Student: The target is a NIPSNAP domain-containing protein from a marine sediment metagenome: MVVYMLTVWYPFNKAQEVTNIVSKYTTFPDFITKWRVFGTAAGKKGVKSYNLIYVQDDKTAEATAYIVRLQQEFTDAVDGYTYKVEILLSMSDMQKAQAVKL

The starting design is a 92-residue minibinder: EIIFKSKKDFLRAIEETIKLAFSEEDRAAKYYAKKYDKDKPPTVIFFFKLEQKKDKKEKTITAKVNYLIVVIDKNGKLLEVFGLPTKLIYKQ

Where do they meet?

Tutor: The binder's second strand pairs with a target strand through backbone hydrogen bonds at Tyr83, Val85 and Ile87. Its first helix lies against the target helix spanning Thr60 to Asp76, and its Ile45 and Ile72 reach another around Lys96. All structures and outcomes here are computed, and none has been checked by experiment.

Student: What does K53D do to the binder?

Tutor: The predicted effect is neutral. Lys53, on the pairing strand, rests against target Thr82, while aspartate hardly reaches it. That contact seems dispensable, and the starting design remains the incumbent.

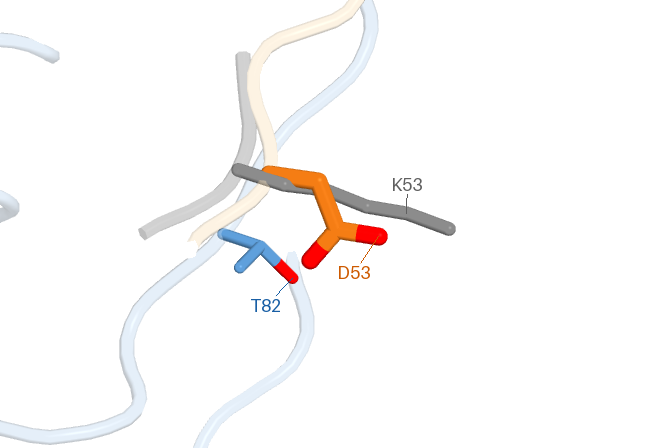
K53D beside Thr82, with the old side chain gray, the new one orange and target residues blue. Each close-up shows one of several predicted models, with close polar atoms joined by dashes; a bond that most other predictions lack is treated as absent in the text.

Student: And K7H, I45K, L50N and E51G together?

Tutor: The predicted effect is strongly negative, with no reliable pose. The edits remove side chains that form a salt bridge to target Asp76 and pack against Leu89, Val68 and Lys84. Polar replacements for Ile45 and Leu50 may hurt, but no edit is isolated.

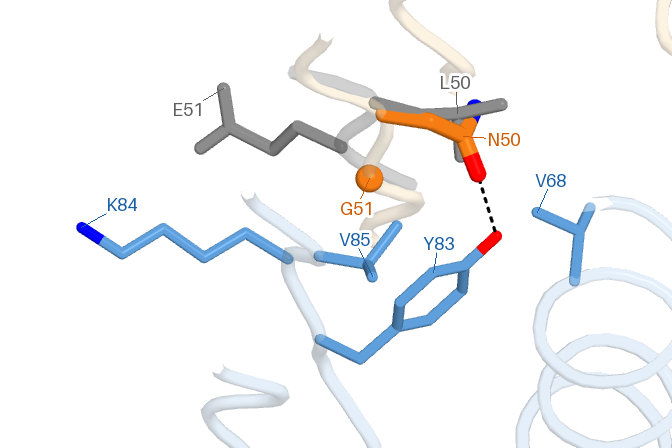
L50N and E51G near target Val68, Tyr83, Lys84 and Val85.

Student: What about F22V, L50V and I72M?

Tutor: This variant is predicted to bind far more weakly and cannot be placed with confidence. Valine may be too short to fill the space Phe22 occupies by target Thr64, or Leu50 by Tyr83, though Met72 could also contribute.

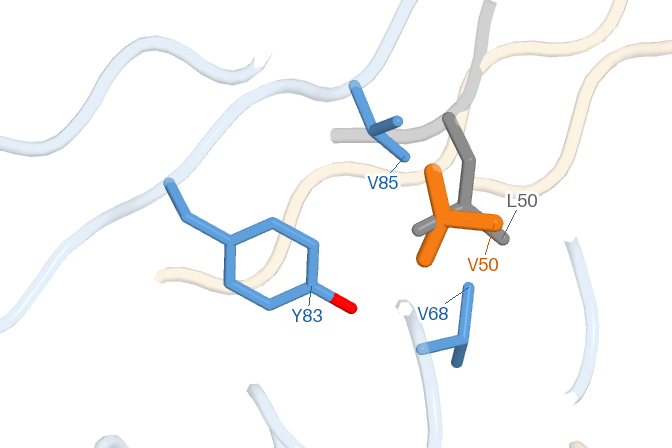
L50V with target Val68, Tyr83 and Val85.

Student: How does F22W fare alone?

Tutor: Its predicted effect is sharply negative. Phe22, on the first helix, nestles against target Thr60, Ala61, Thr64 and Ile87. Tryptophan yields no dependable pose, perhaps because its double ring is too bulky there.

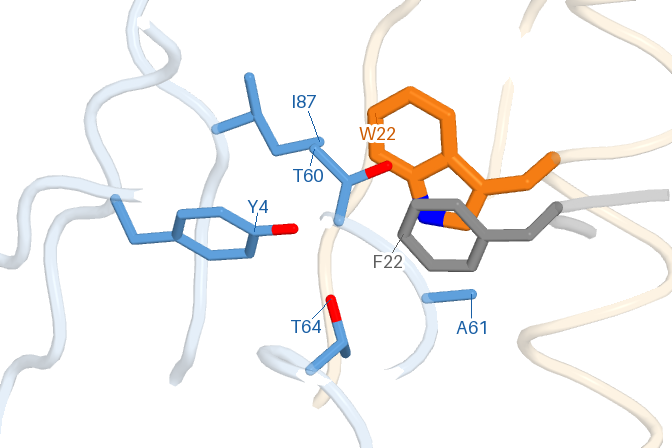
F22W among target Tyr4, Thr60, Ala61, Thr64 and Ile87.

Student: And F22G, F48M, L50F and Q52N?

Tutor: The variant is predicted to bind much more weakly, and its placement is uncertain. Glycine removes the ring at 22, while the other edits alter the residues paired with target Ile87, Val85 and Tyr83. The blame cannot be divided.

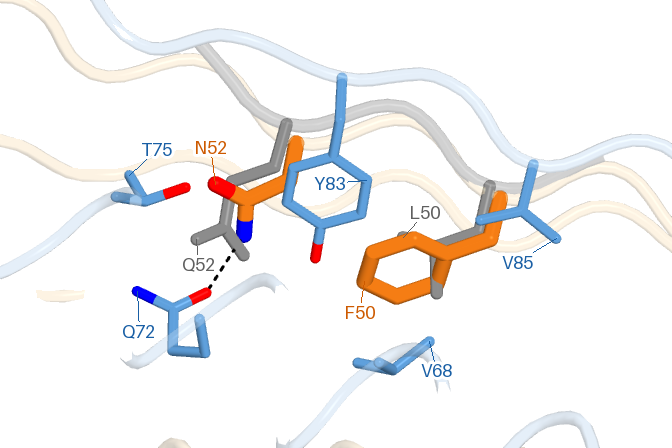
L50F and Q52N near target Val68, Gln72, Thr75, Tyr83 and Val85.

Student: What happens with I45L?

Tutor: The predicted effect is positive, making this the incumbent. On the pairing strand, Ile45 touches target Leu89 and Ala97; leucine keeps Ala97 and trades Leu89 for Asp93. Its different branching may suit that helix face.

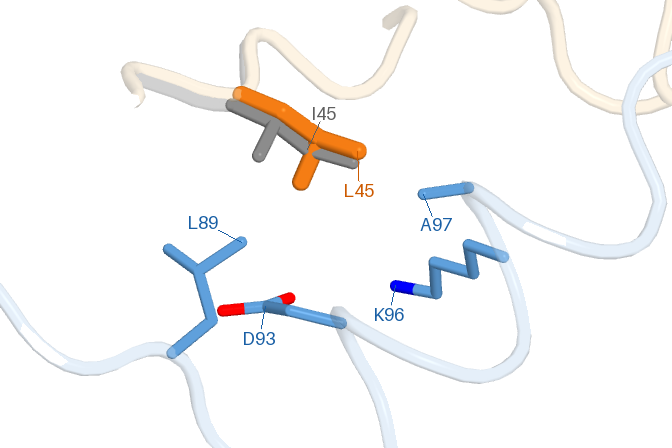
I45L with target Leu89, Asp93, Lys96 and Ala97.

Student: What about L11V with K54R?

Tutor: The pair is predicted to bind more tightly, and both edits carry forward. Val11 meets target Gln72 as leucine does. Arg54 keeps the Asp79 salt bridge and the hydrogen bond to Thr75's backbone, but loses the bond to Asp76, which binder Lys7 now packs against. These contacts don't clearly explain the gain.

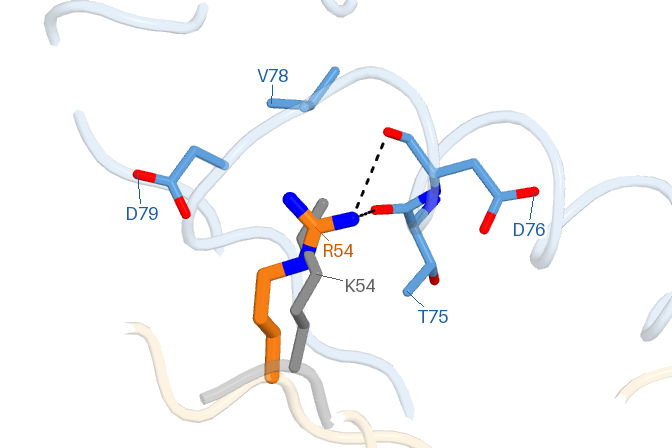
K54R beside target Thr75, Asp76, Val78 and Asp79.

Student: And E15I, F22L, L45F and Q52N?

Tutor: Here the predicted effect is heavily negative. Ile15 gives up the salt bridge to target Arg69, and Leu22 retains only Thr60. Phe45 adds Lys96, and Asn52 shifts a side-chain hydrogen bond from Tyr83 to Thr75. Binder Ile18 and Leu50 lose Val68, and Phe48 loses Thor64's company, suggesting looser packing along the target helix.

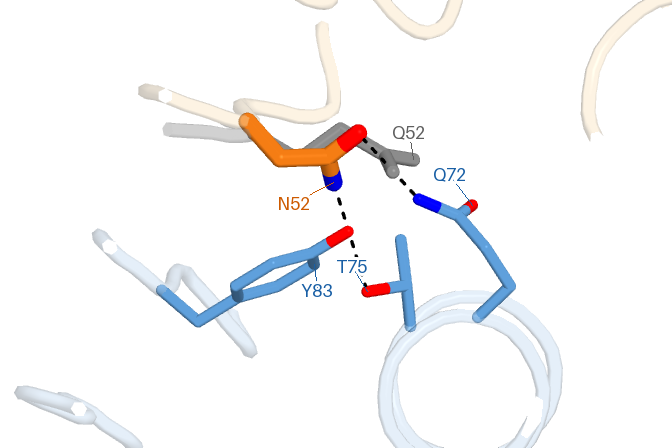
Q52N with target Gln72, Thr75 and Tyr83.

Student: How about V11K, L45N, L50R and R54K?

Tutor: They give a variant predicted to bind far more weakly, without a trustworthy pose. Hydrophobic side chains facing target Gln72, Ala97 and Tyr83 all turn polar or charged, and burying such groups is usually costly.

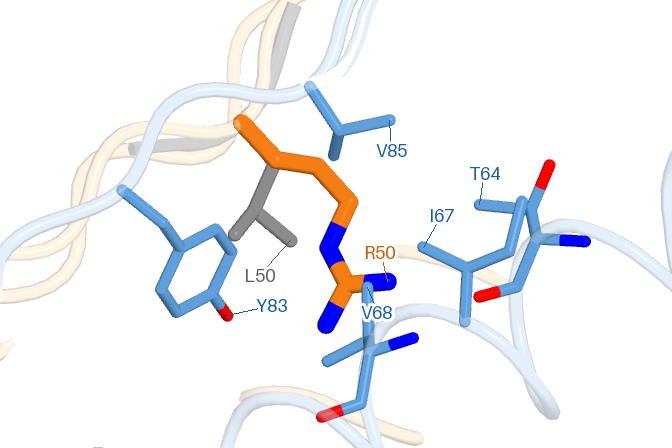
L50R, laid onto the incumbent's pose, near target Thr64, Ile67, Val68, Tyr83 and Val85.

Student: What does K49S do?

Tutor: The prediction is essentially unchanged, so the incumbent stays. Lys49, on the pairing strand, lies against target Lys84 and Glu86. Serine keeps only Glu86, suggesting that length matters little here.

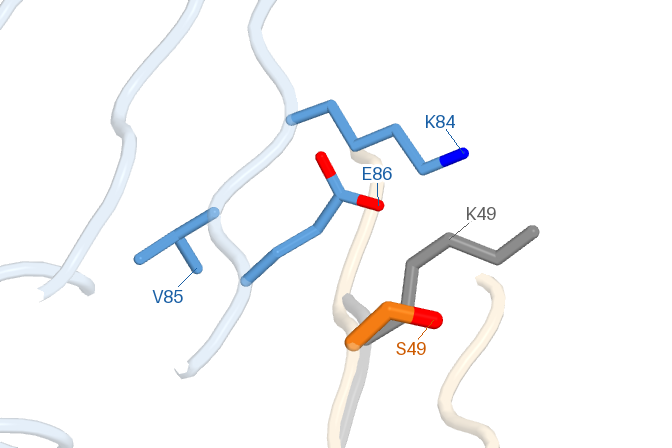
K49S opposite target Lys84, Val85 and Glu86.

Student: And L50S, next door?

Tutor: That variant is predicted to bind more weakly. Serine keeps the backbone hydrogen bond to target Val85 but loses leucine's packing on Val68 and Tyr83. Strand pairing apparently benefits from hydrophobic support.

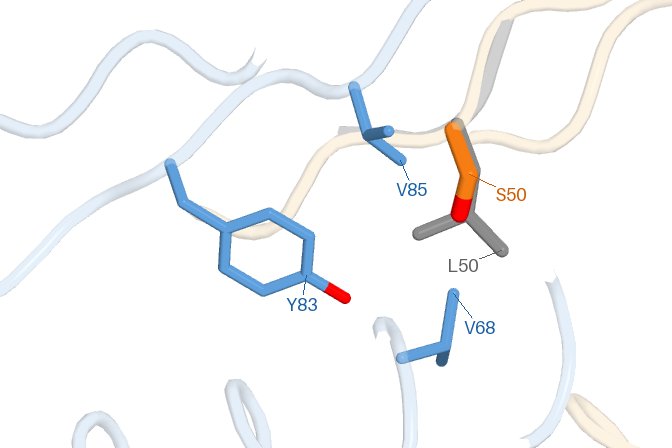
L50S with target Val68, Tyr83 and Val85.

Student: What about L50V, Q52H, K56R and I72M?

Tutor: The predicted effect is very negative, and no pose is convincing. Leu50's packing, Gln52's hydrogen bonds to target Gln72 and Tyr83, and the contacts with Asp79 and Val100 are all at stake. L50V and I72M recur from an earlier variant, but neither is isolated.

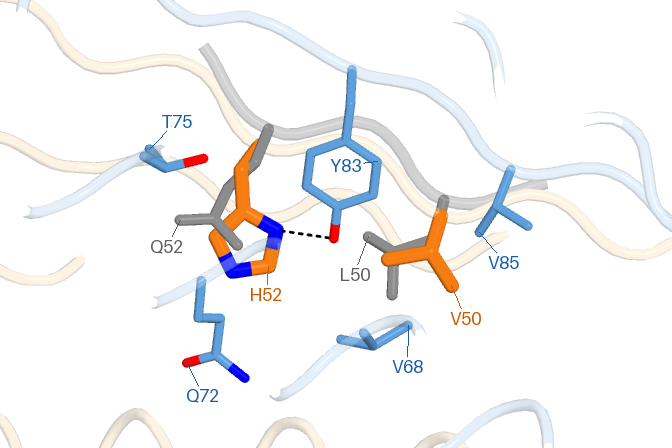
Q52H and L50V near target Val68, Gln72, Thr75, Tyr83 and Val85.

Student: And I14R, F22H, K49S and K53Q?

Tutor: This variant is predicted to bind more tightly and becomes the incumbent. On the first helix, Ile14 only grazes the target, whereas Arg14 packs on Val68 and hydrogen-bonds to Gln72, contacts that binder Leu50 and Gln52 respectively lose. His22 gives up Ile87 but keeps a ring against Thr60, Ala61 and Thr64, and hydrogen-bonds to Thr64. Ser49 and Gln53 make little contact, so the helix edits are plausible, unproven causes.

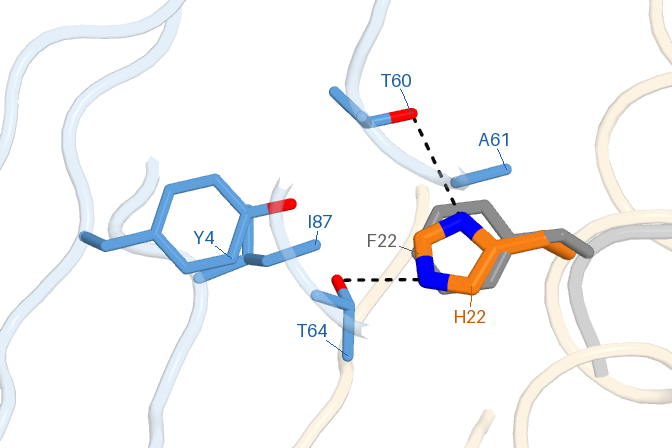
F22H among target Tyr4, Thr60, Ala61, Thr64 and Ile87.

Student: What does the reversal L45I do?

Tutor: Its predicted effect is negligible, and Leu45 stays. Isoleucine keeps target Asp93 and Ala97 and adds Leu89. Leucine's earlier advantage may therefore depend on the surrounding sequence.

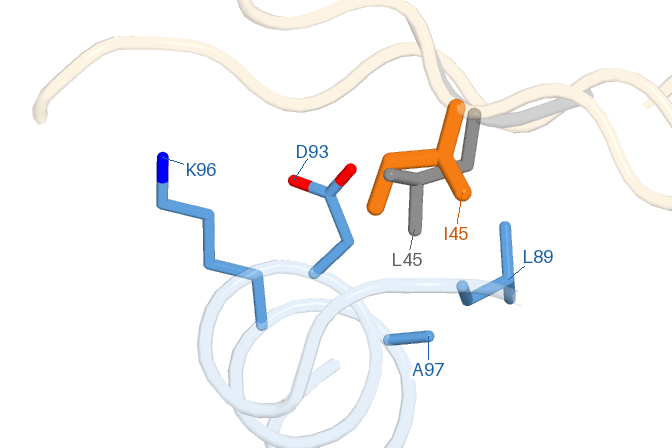
L45I with target Leu89, Asp93, Lys96 and Ala97.

Student: And Q52F?

Tutor: It is predicted to bind about as well, so the incumbent stands. Phenylalanine keeps the backbone pairing with target Tyr83 and trades a side-chain hydrogen bond for packing on Thr75 and Thr82. Binder Arg54 gains Tyr81 and Thr82, but it and Lys56 lose their Asp79 salt bridges. The changes may cancel.

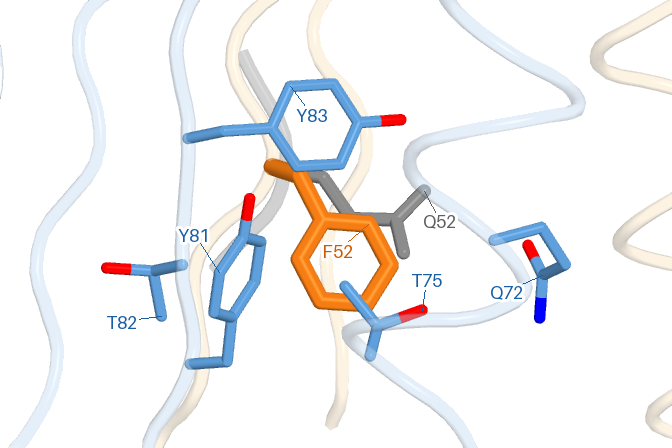
Q52F beside target Gln72, Thr75, Tyr81, Thr82 and Tyr83.

Student: What about L45N by itself?

Tutor: The predicted effect is strongly negative. Leucine sits against target Asp93 and Ala97, while asparagine scarcely meets either. Since isoleucine is tolerated, hydrophobic character seems to be what counts.

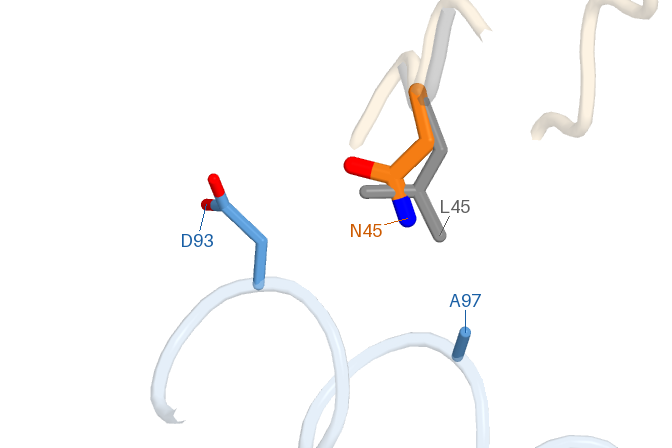
L45N facing target Asp93 and Ala97.

Student: And Q53S, V65I and L68K?

Tutor: The predicted effect is positive, giving a new incumbent. Ser53, like glutamine, only brushes target Thr82, and binder positions 65 and 68, on the third strand, have no lasting target contact before or after. Binder Arg54 gains Gly80, Thr82 and a hydrogen bond to Tyr81's backbone, while Lys56 loses Asp79. Any benefit is probably indirect.

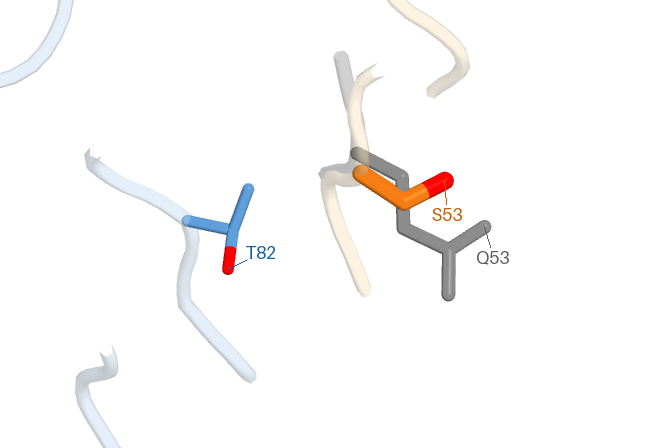
Q53S beside target Thr82.

Student: What does R54K do?

Tutor: The predicted effect is neutral, so Arg54 stays. Lysine loses the target's Asp79 and Gly80, keeps Thr75 and Thr82, and bonds to the backbone of Val78 instead of Tyr81. Either long, basic side chain seems able to reach this loop's backbone.

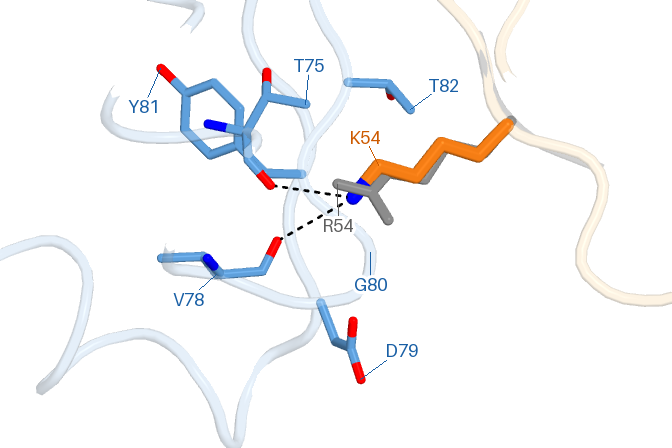
R54K with target Thr75, Val78, Asp79, Gly80, Tyr81 and Thr82.

Student: Which design is best overall?

Tutor: The one carrying L11V, I14R, F22H, I45L, K49S, K53S, K54R, V65I and L68K. It is predicted to bind far more tightly than the start, with a confidently modelled interface: EIIFKSKKDFVRAREETIKLAHSEEDRAAKYYAKKYDKDKPPTVLFFFSLEQSRDKKEKTITAKINYKIVVIDKNGKLLEVFGLPTKLIYKQ

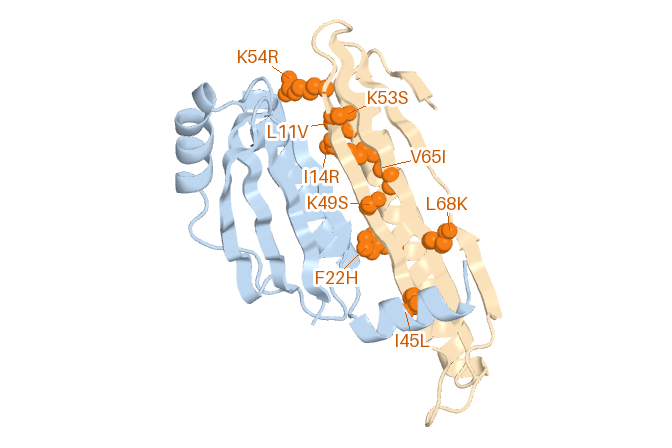
The final complex, with the target pale blue, the binder pale orange and side chains that differ from the start as orange spheres.

Student: So what does this target want?

Tutor: The predictions favor a strand whose positions 48, 50 and 52 pair with target Ile87, Val85 and Tyr83, supported by Phe48 and Leu50. Position 45 wants leucine or isoleucine against Ala97, and 22 a modest ring, histidine or phenylalanine, by Thr64. The best design also sets Arg14 against Gln72 and keeps salt bridges from Lys7, Glu15 and Arg54 to target Asp76, Arg69 and Asp79, though their separate worth is unclear.

Binder positions 49 and 53 accept short polar residues, 52 takes glutamine or phenylalanine, and 54 arginine or lysine. The predictions argue against tryptophan at 22 and small polar side chains at 45 or 50.